Engineer: A lone methionine follows a run of lysines and arginines in one helix of our target, the SH3 domain-binding glutamic acid-rich-like protein from Panheteroptera.

The target sequence is: MVIKVYTSGISGNKEVKKRQQRIMMILESKGIAYEAIDITEPGNEDDKQFMQDHAKPKEGAKHPLPPQIFNELDYCGDYEGFDVANENDELEIFLKMPLPPAPPAPVVNGKVPEPEPEVNFGKITVHRELKFRLEN

The starting minibinder is: SMSEKIKELFEELVEVIKEEVPEEEAKDYLFFAKYAYKLYQDGDIERLKSAIKTLEELYKDDEDDETLEDILELAKMMLKDLEQ

Modelled complex:
Amino acid sequence: MVIKVYTSGISGNKEVKKRQQRIMMILESKGIAYEAIDITEPGNEDDKQFMQDHAKPKEGAKHPLPPQIFNELDYCGDYEGFDVANENDELEIFLKMPLPPAPPAPVVNGKVPEPEPEVNFGKITVHRELKFRLEN
Amino acid sequence: SMSEKIKELFEELVEVIKEEVPEEEAKDYLFFAKYAYKLYQDGDIERLKSAIKTLEELYKDDEDDETLEDILELAKMMLKDLEQ
């Protein structure tokens, strides 16, 4: 199983280049195997066509634009989808990866929301309990 | 100590990015800075070298990017400290 990141090496948009590198660095930091495919590289015309045929363009656009993320042949999404999934600690779901059988260690960024007036209580209780057990 | 100086510069850089860079652009810069600092804290020289090379390539495409320049300079200080 290989995650494929379709990129553009000649994008004039500086933000696109930074977003492409952020995606790859996040995958590397999590130990997720991936292949970067530069659709502007000579010889990658079939890969460009595949991305254009199977990725979802933004509203009003004729063609989807890099970066686009696939699991093998299955479309996962674009940078915005990747970013949201990563922030929600749901990247493996976004990438359509098998979930690990059990959390081997707590995932800790230290950003548990401050206690809110009741609304967030239930959803963090199970996660906090697991984290406590693994640390002690 | 050098590690304390690097920590202070890192914290200041993060705050400057949050205050002066539009939120959508700030996410990428914050990630680059935080990732480099994590590698520094872990003593991961090889990954820090790779990250610096990537940041240099991004900077070559936009030499007016002062935020990226600041991140790159700090990452190089981190690497120099680890290699001593």

What kind of evidence do we have?

Analyst: Every structure and binding effect here is predicted, and none is measured. The starting design has no reliable placement on the target. Each round makes its swaps in the best binder so far, the incumbent.

Engineer: What comes of V16A+L79Y in the first round?

Analyst: Computed binding stays about level. A smaller side chain in helix 1 and an added ring in helix 4 leave the placement uncertain, so the start remains the incumbent.

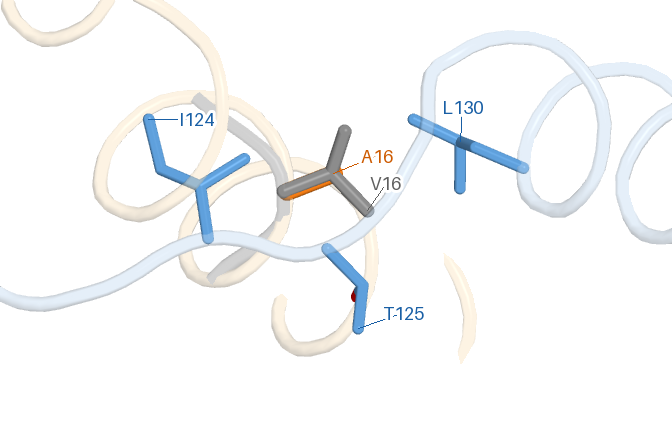
V16A near target I124, T125 and L130, with the old binder overlaid on the new pose; old side chains are gray, new ones orange and target residues blue. Dashes in these pictures mark polar contacts in a single prediction; the text counts only contacts that most of the models share.

Engineer: And A51P+D65Y?

Analyst: Predicted binding is weaker. Proline could disrupt helix 3, and the tyrosine removes a loop charge, but there are no dependable contacts to explain the drop.

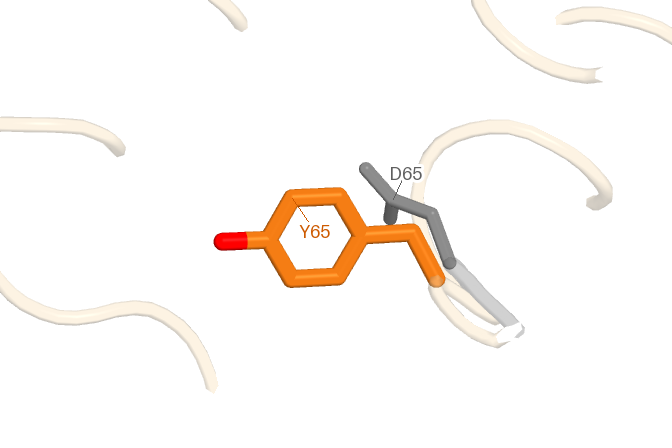
D65Y, with the old binder overlaid on the new pose and no target residue close enough to draw.

Engineer: What about Y29H+Y35V?

Analyst: Computed binding goes down. Helix 2 trades two tyrosines for smaller side chains, and the binder still finds no clear position.

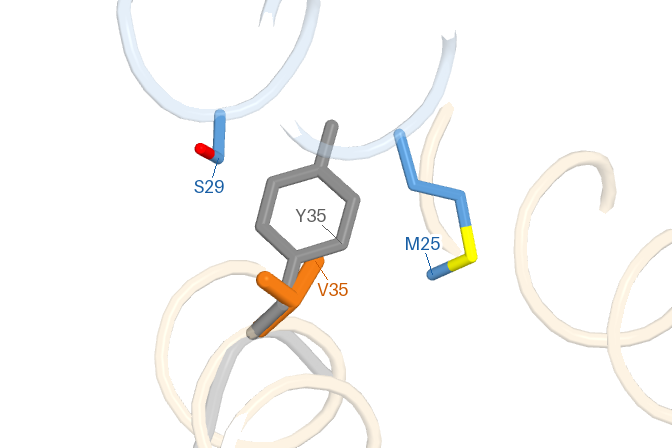
Y35V near target M25 and S29, with the old binder overlaid on the new pose.

Engineer: How does F32Q+Y35L fare?

Analyst: Predicted binding weakens. This takes two aromatic rings off helix 2, though without a trustworthy pose the cause is unclear.

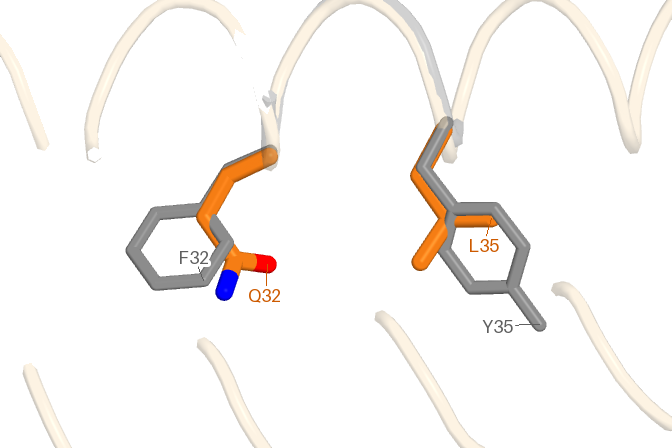
F32Q+Y35L, with the old binder overlaid on the new pose and no target residues drawn.

Engineer: Next is F31V+A51W+L58I.

Analyst: Computed binding goes down. Helix 2 loses a ring, while helix 3 gains a bulky one and a beta-branched residue. Docking remains too uncertain to assign blame.

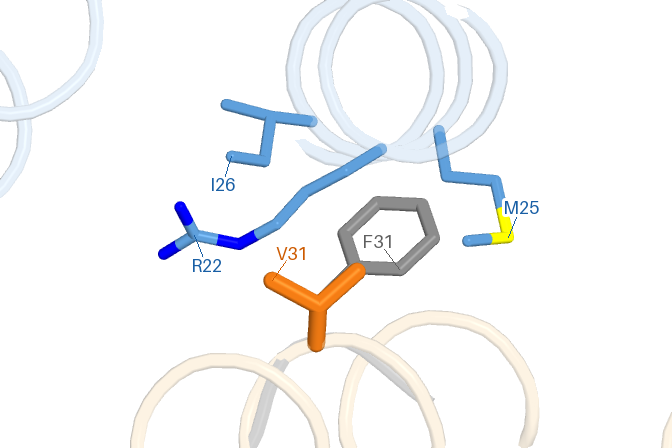
F31V near target R22, M25 and I26, with the old binder overlaid on the new pose.

Engineer: What does K27F+F32H+D62E do?

Analyst: It gives weaker predicted binding. The swaps rearrange the rings of helix 2 and lengthen a loop acid, with no credible interface emerging. The start is still the incumbent.

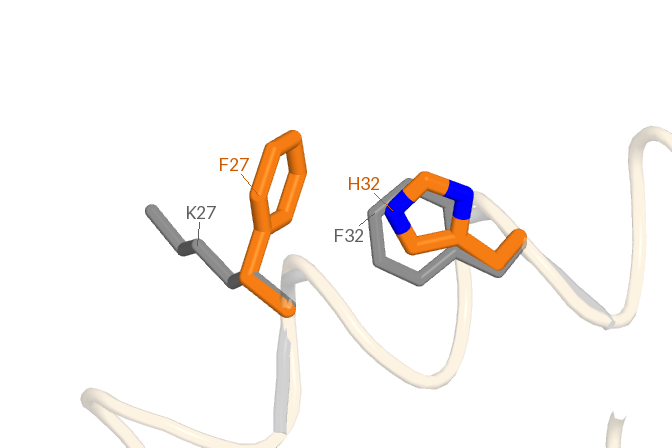
F32H and K27F, with the old binder overlaid on the new pose and no target residues drawn.

Engineer: How about E15Q+S50R+D70L?

Analyst: Computed binding goes up, and this becomes the incumbent. A pose now emerges, with L70 in helix 4 nestled against the target's H127, L130, K131 and L134. Leucine plausibly suits that largely nonpolar patch better than aspartate, which is costly to bury. Binder Q15 and R50 make no consistent contact, but their share cannot be separated out.

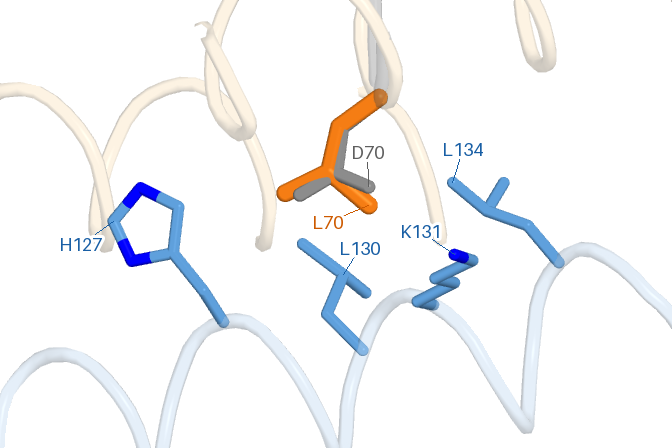
D70L beside target H127, L130, K131 and L134, with the old binder overlaid on the new pose.

Engineer: What follows from E25P+A51V?

Analyst: Predicted binding is much stronger, so both swaps carry forward. Binder E25 in helix 2 sits near the target's E15, like charge against like, whereas proline only grazes it. In helix 3, valine packs against target M25, which alanine hardly reaches. Less repulsion and a snugger fit probably outweigh the losses: binder V16 and E20 leave target H127, and binder Y29 loses its hydrogen bond to target K18.

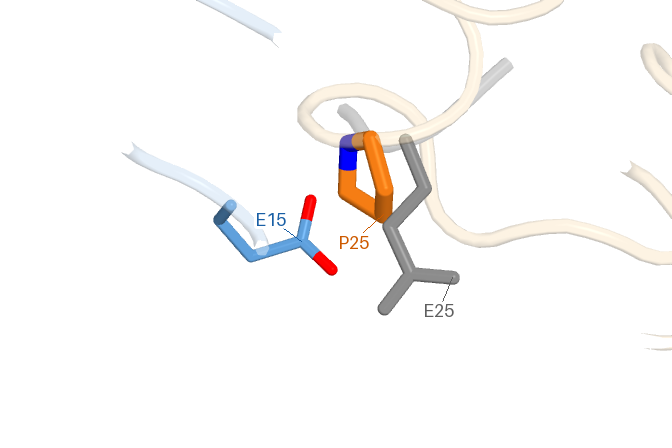
E25P beside target E15.

Engineer: Then D28P+E73L?

Analyst: Computed binding goes down sharply, and the pose shifts. Binder D28, although near the target's acidic E15, packs against K18 and R19, forms a salt bridge with R22 and hydrogen-bonds to Y79. Proline merely brushes target P103 and P104. In helix 4, L73 rests on target L134 and E135, where glutamate only skims L134. Either swap could drive the shift.

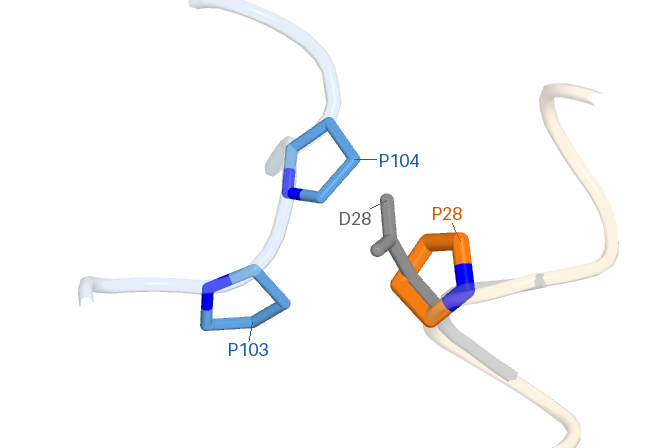
D28P near target P103 and P104, with the old binder overlaid on the new pose.

Engineer: Where does V16Y+L68M leave us?

Analyst: With stronger predicted binding and a new incumbent. Binder position 16 moves from target V126 to H127, where ring against ring may give a broader contact. Binder M68 in helix 4 lightly touches target K18, while leucine has no steady partner. Either could contribute.

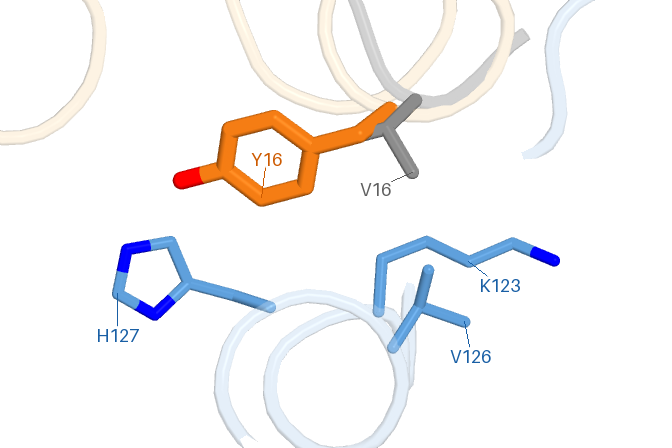
V16Y beside target K123, V126 and H127.

Engineer: What happens with D28E+Y29I?

Analyst: Computed binding goes down steeply, and the pose becomes unreliable. In the incumbent, D28 bonds to target R22 and Y79, and Y29 lies against target K18. Losing the ring along that lysine may hurt, as may a longer acid near target E15. The variant is dropped.

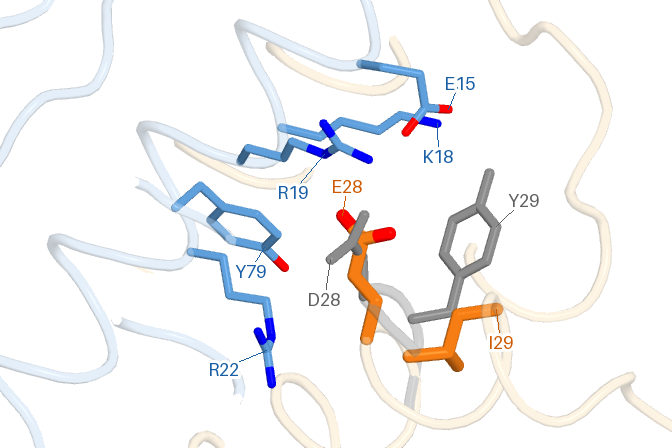
D28E+Y29I with target E15, K18, R19, R22 and Y79.

Engineer: And L55V+E73Y?

Analyst: Predicted binding is far weaker, with no dependable placement. In the incumbent, L55 only grazes target M25, so it may matter more to the binder's own fold. Binder E73 packs against target L134, and a tyrosine might fit poorly there.

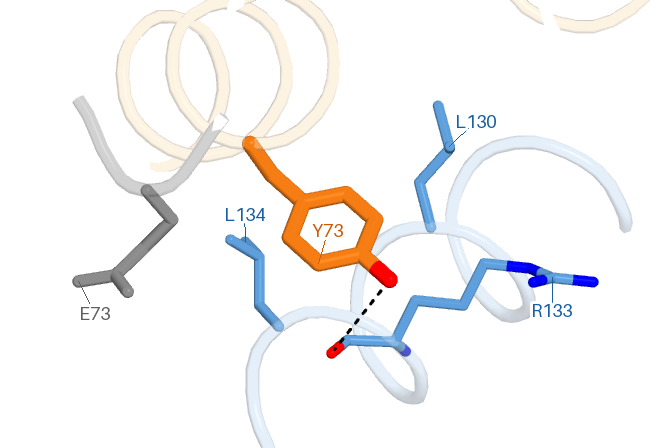
E73Y near target L130, R133 and L134.

Engineer: What does Y16W+E66Q bring?

Analyst: Computed binding is essentially unchanged. Tryptophan lies on target V126 and L130 in place of tyrosine's H127, and binder F10 picks up target V112. Binder Q66 loses the glutamate's faint touch on H127. This looks like an even trade, and the incumbent stays.

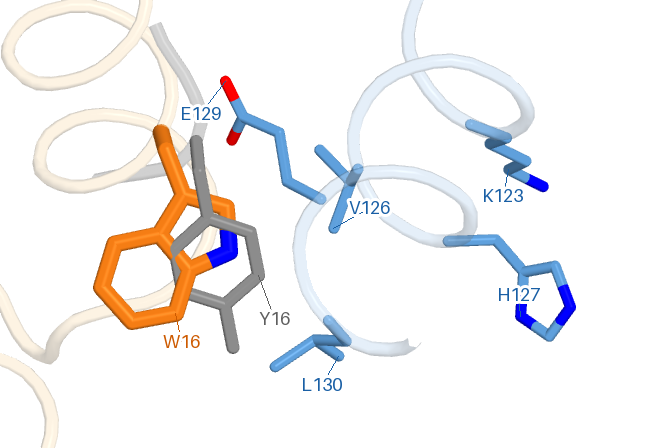
Y16W among target K123, V126, H127, E129 and L130.

Engineer: How does the round with L58F+L70F go?

Analyst: Computed binding goes down a long way. Binder position 58 still meets target K17, K18 and Q21, and position 70 still meets H127, L130, K131 and L134. The binder even adds a salt bridge from R50 to target E28, a hydrogen bond from E66 to H127, and firmer packing of M68 on K18. Those contacts don't explain the loss; perhaps a rigid ring fits one or both spots less well than leucine.

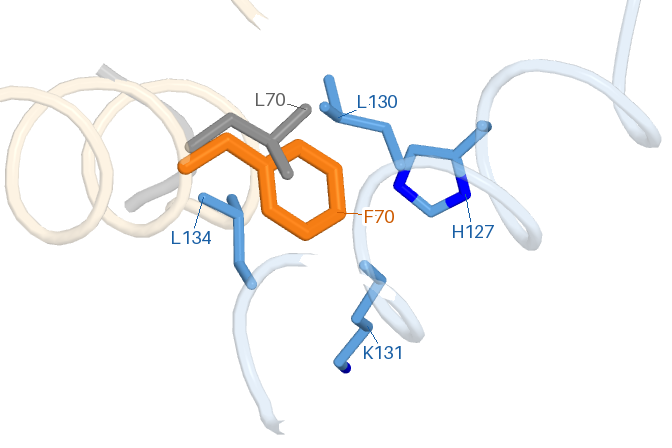
L70F beside target H127, L130, K131 and L134.

Engineer: What about F31W+V51W+L74Y?

Analyst: Predicted binding is much weaker, and no clear pose survives. In the incumbent, F31 sits on target R22, M25 and I26, V51 on M25, and L74 on L134. Enlarging all three probably crowds surfaces that already fit.

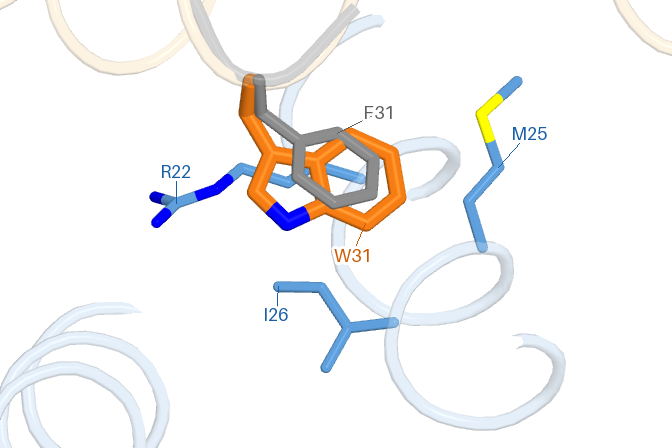
F31W near target R22, M25 and I26, with the variant overlaid on the earlier pose.

Engineer: And E19K+D28P?

Analyst: Computed binding goes up substantially, making this the incumbent. P28 packs against target K18 and R22, giving up aspartate's bonds to R22 and Y79 but also its repulsion from E15. Binder E19 skims target E118, V119, N120 and K123, while lysine has no regular contact. Elsewhere, binder R50 pairs with target E28 and binder K27 meets target D83, although binder E24 also nears that acid. D28P fares badly alongside E73L on an earlier incumbent, so its effect seems to depend on context.

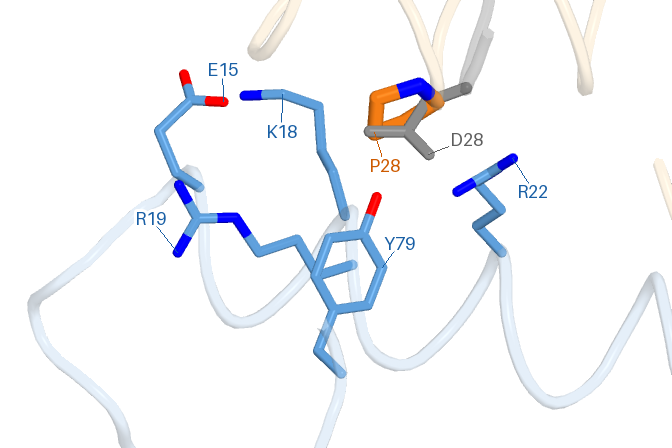
D28P with target E15, K18, R19, R22 and Y79.

Engineer: What is the effect of E12M+Q15N?

Analyst: Predicted binding holds about steady, so the incumbent is kept. Binder position 12 exchanges a salt bridge with target R133 for packing on L130, possibly an even bargain. Binder N15 brushes target P115, P117 and E118, where glutamine brushes only P117.

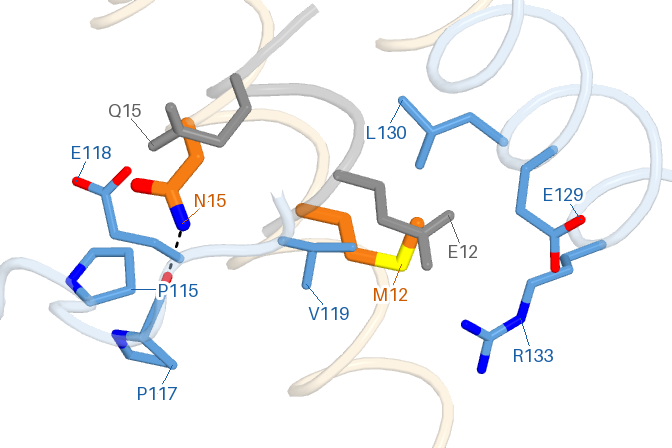
E12M+Q15N with target P115, P117, E118, V119, E129, L130 and R133.

Engineer: How about Y35R+L55I?

Analyst: Predicted binding is far weaker. Binder Y35 covers target M25 and S29, but arginine keeps only S29, and I55 loses leucine's slight touch on M25. Uncovering that greasy methionine is a likely cost, and a new salt bridge from binder E20 to target K123 does not make up for the loss.

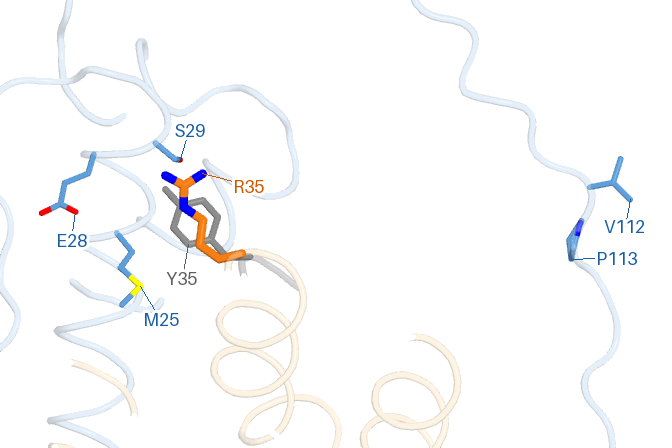
Y35R with target M25, E28, S29, V112 and P113.

Engineer: And R50S+L55F?

Analyst: Computed binding goes down heavily, and the placement turns uncertain. Serine cannot reproduce R50's salt bridge to target E28, and phenylalanine may be too bulky where L55 just reaches target M25. Neither swap is tested alone.

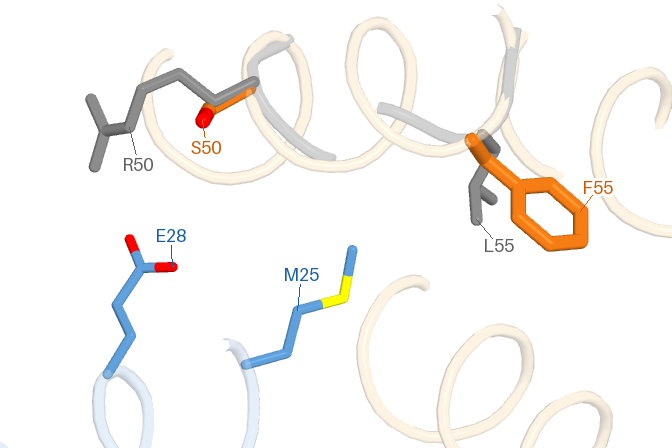
R50S+L55F near target M25 and E28, with the variant overlaid on the earlier pose.

Engineer: Which design comes out best overall?

Analyst: The one carrying E15Q+V16Y+E19K+E25P+D28P+S50R+A51V+L68M+D70L. Its predicted binding is far stronger than the start's, and its interface is modelled with confidence.

Its sequence is: SMSEKIKELFEELVQYIKKEVPEEPAKPYLFFAKYAYKLYQDGDIERLKRVIKTLEELYKDDEDDETMELILELAKMMLKDLEQ

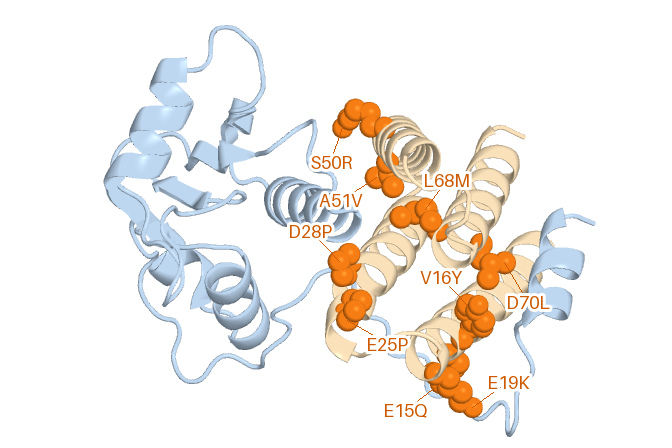
The whole final complex, with the target pale blue, the binder pale orange and side chains that differ from the start as orange spheres.

Engineer: So what does this target want from a binder?

Analyst: The predictions favor nonpolar cover on two helical patches. Around target M25, the binder supplies aromatic F31, F32 and Y35, plus compact V51 and T54. Alongside, its P28, Y29, L58 and M68 lie against the stretch from target K17 to R22, whose long side chains offer greasy stems. On the second patch, from target H127 to L134, binder L70 is central, with L9, E73, L74 and M77 around L134. Binder position 16 accepts tyrosine or tryptophan at the edge.

Around the rim they favor complementary charges: binder E12 with target R133, K27 with D83, R50 with E28, D61 with K17, D62 with K14, and E69 with K131.

They suggest avoiding acids near target E15, larger rings at binder positions 31, 51, 58, 70 and 74, loss of the aromatics in helix 2, and replacement of binder L55. Each of those lessons comes from combined swaps, so it is an inference about what this surface prefers.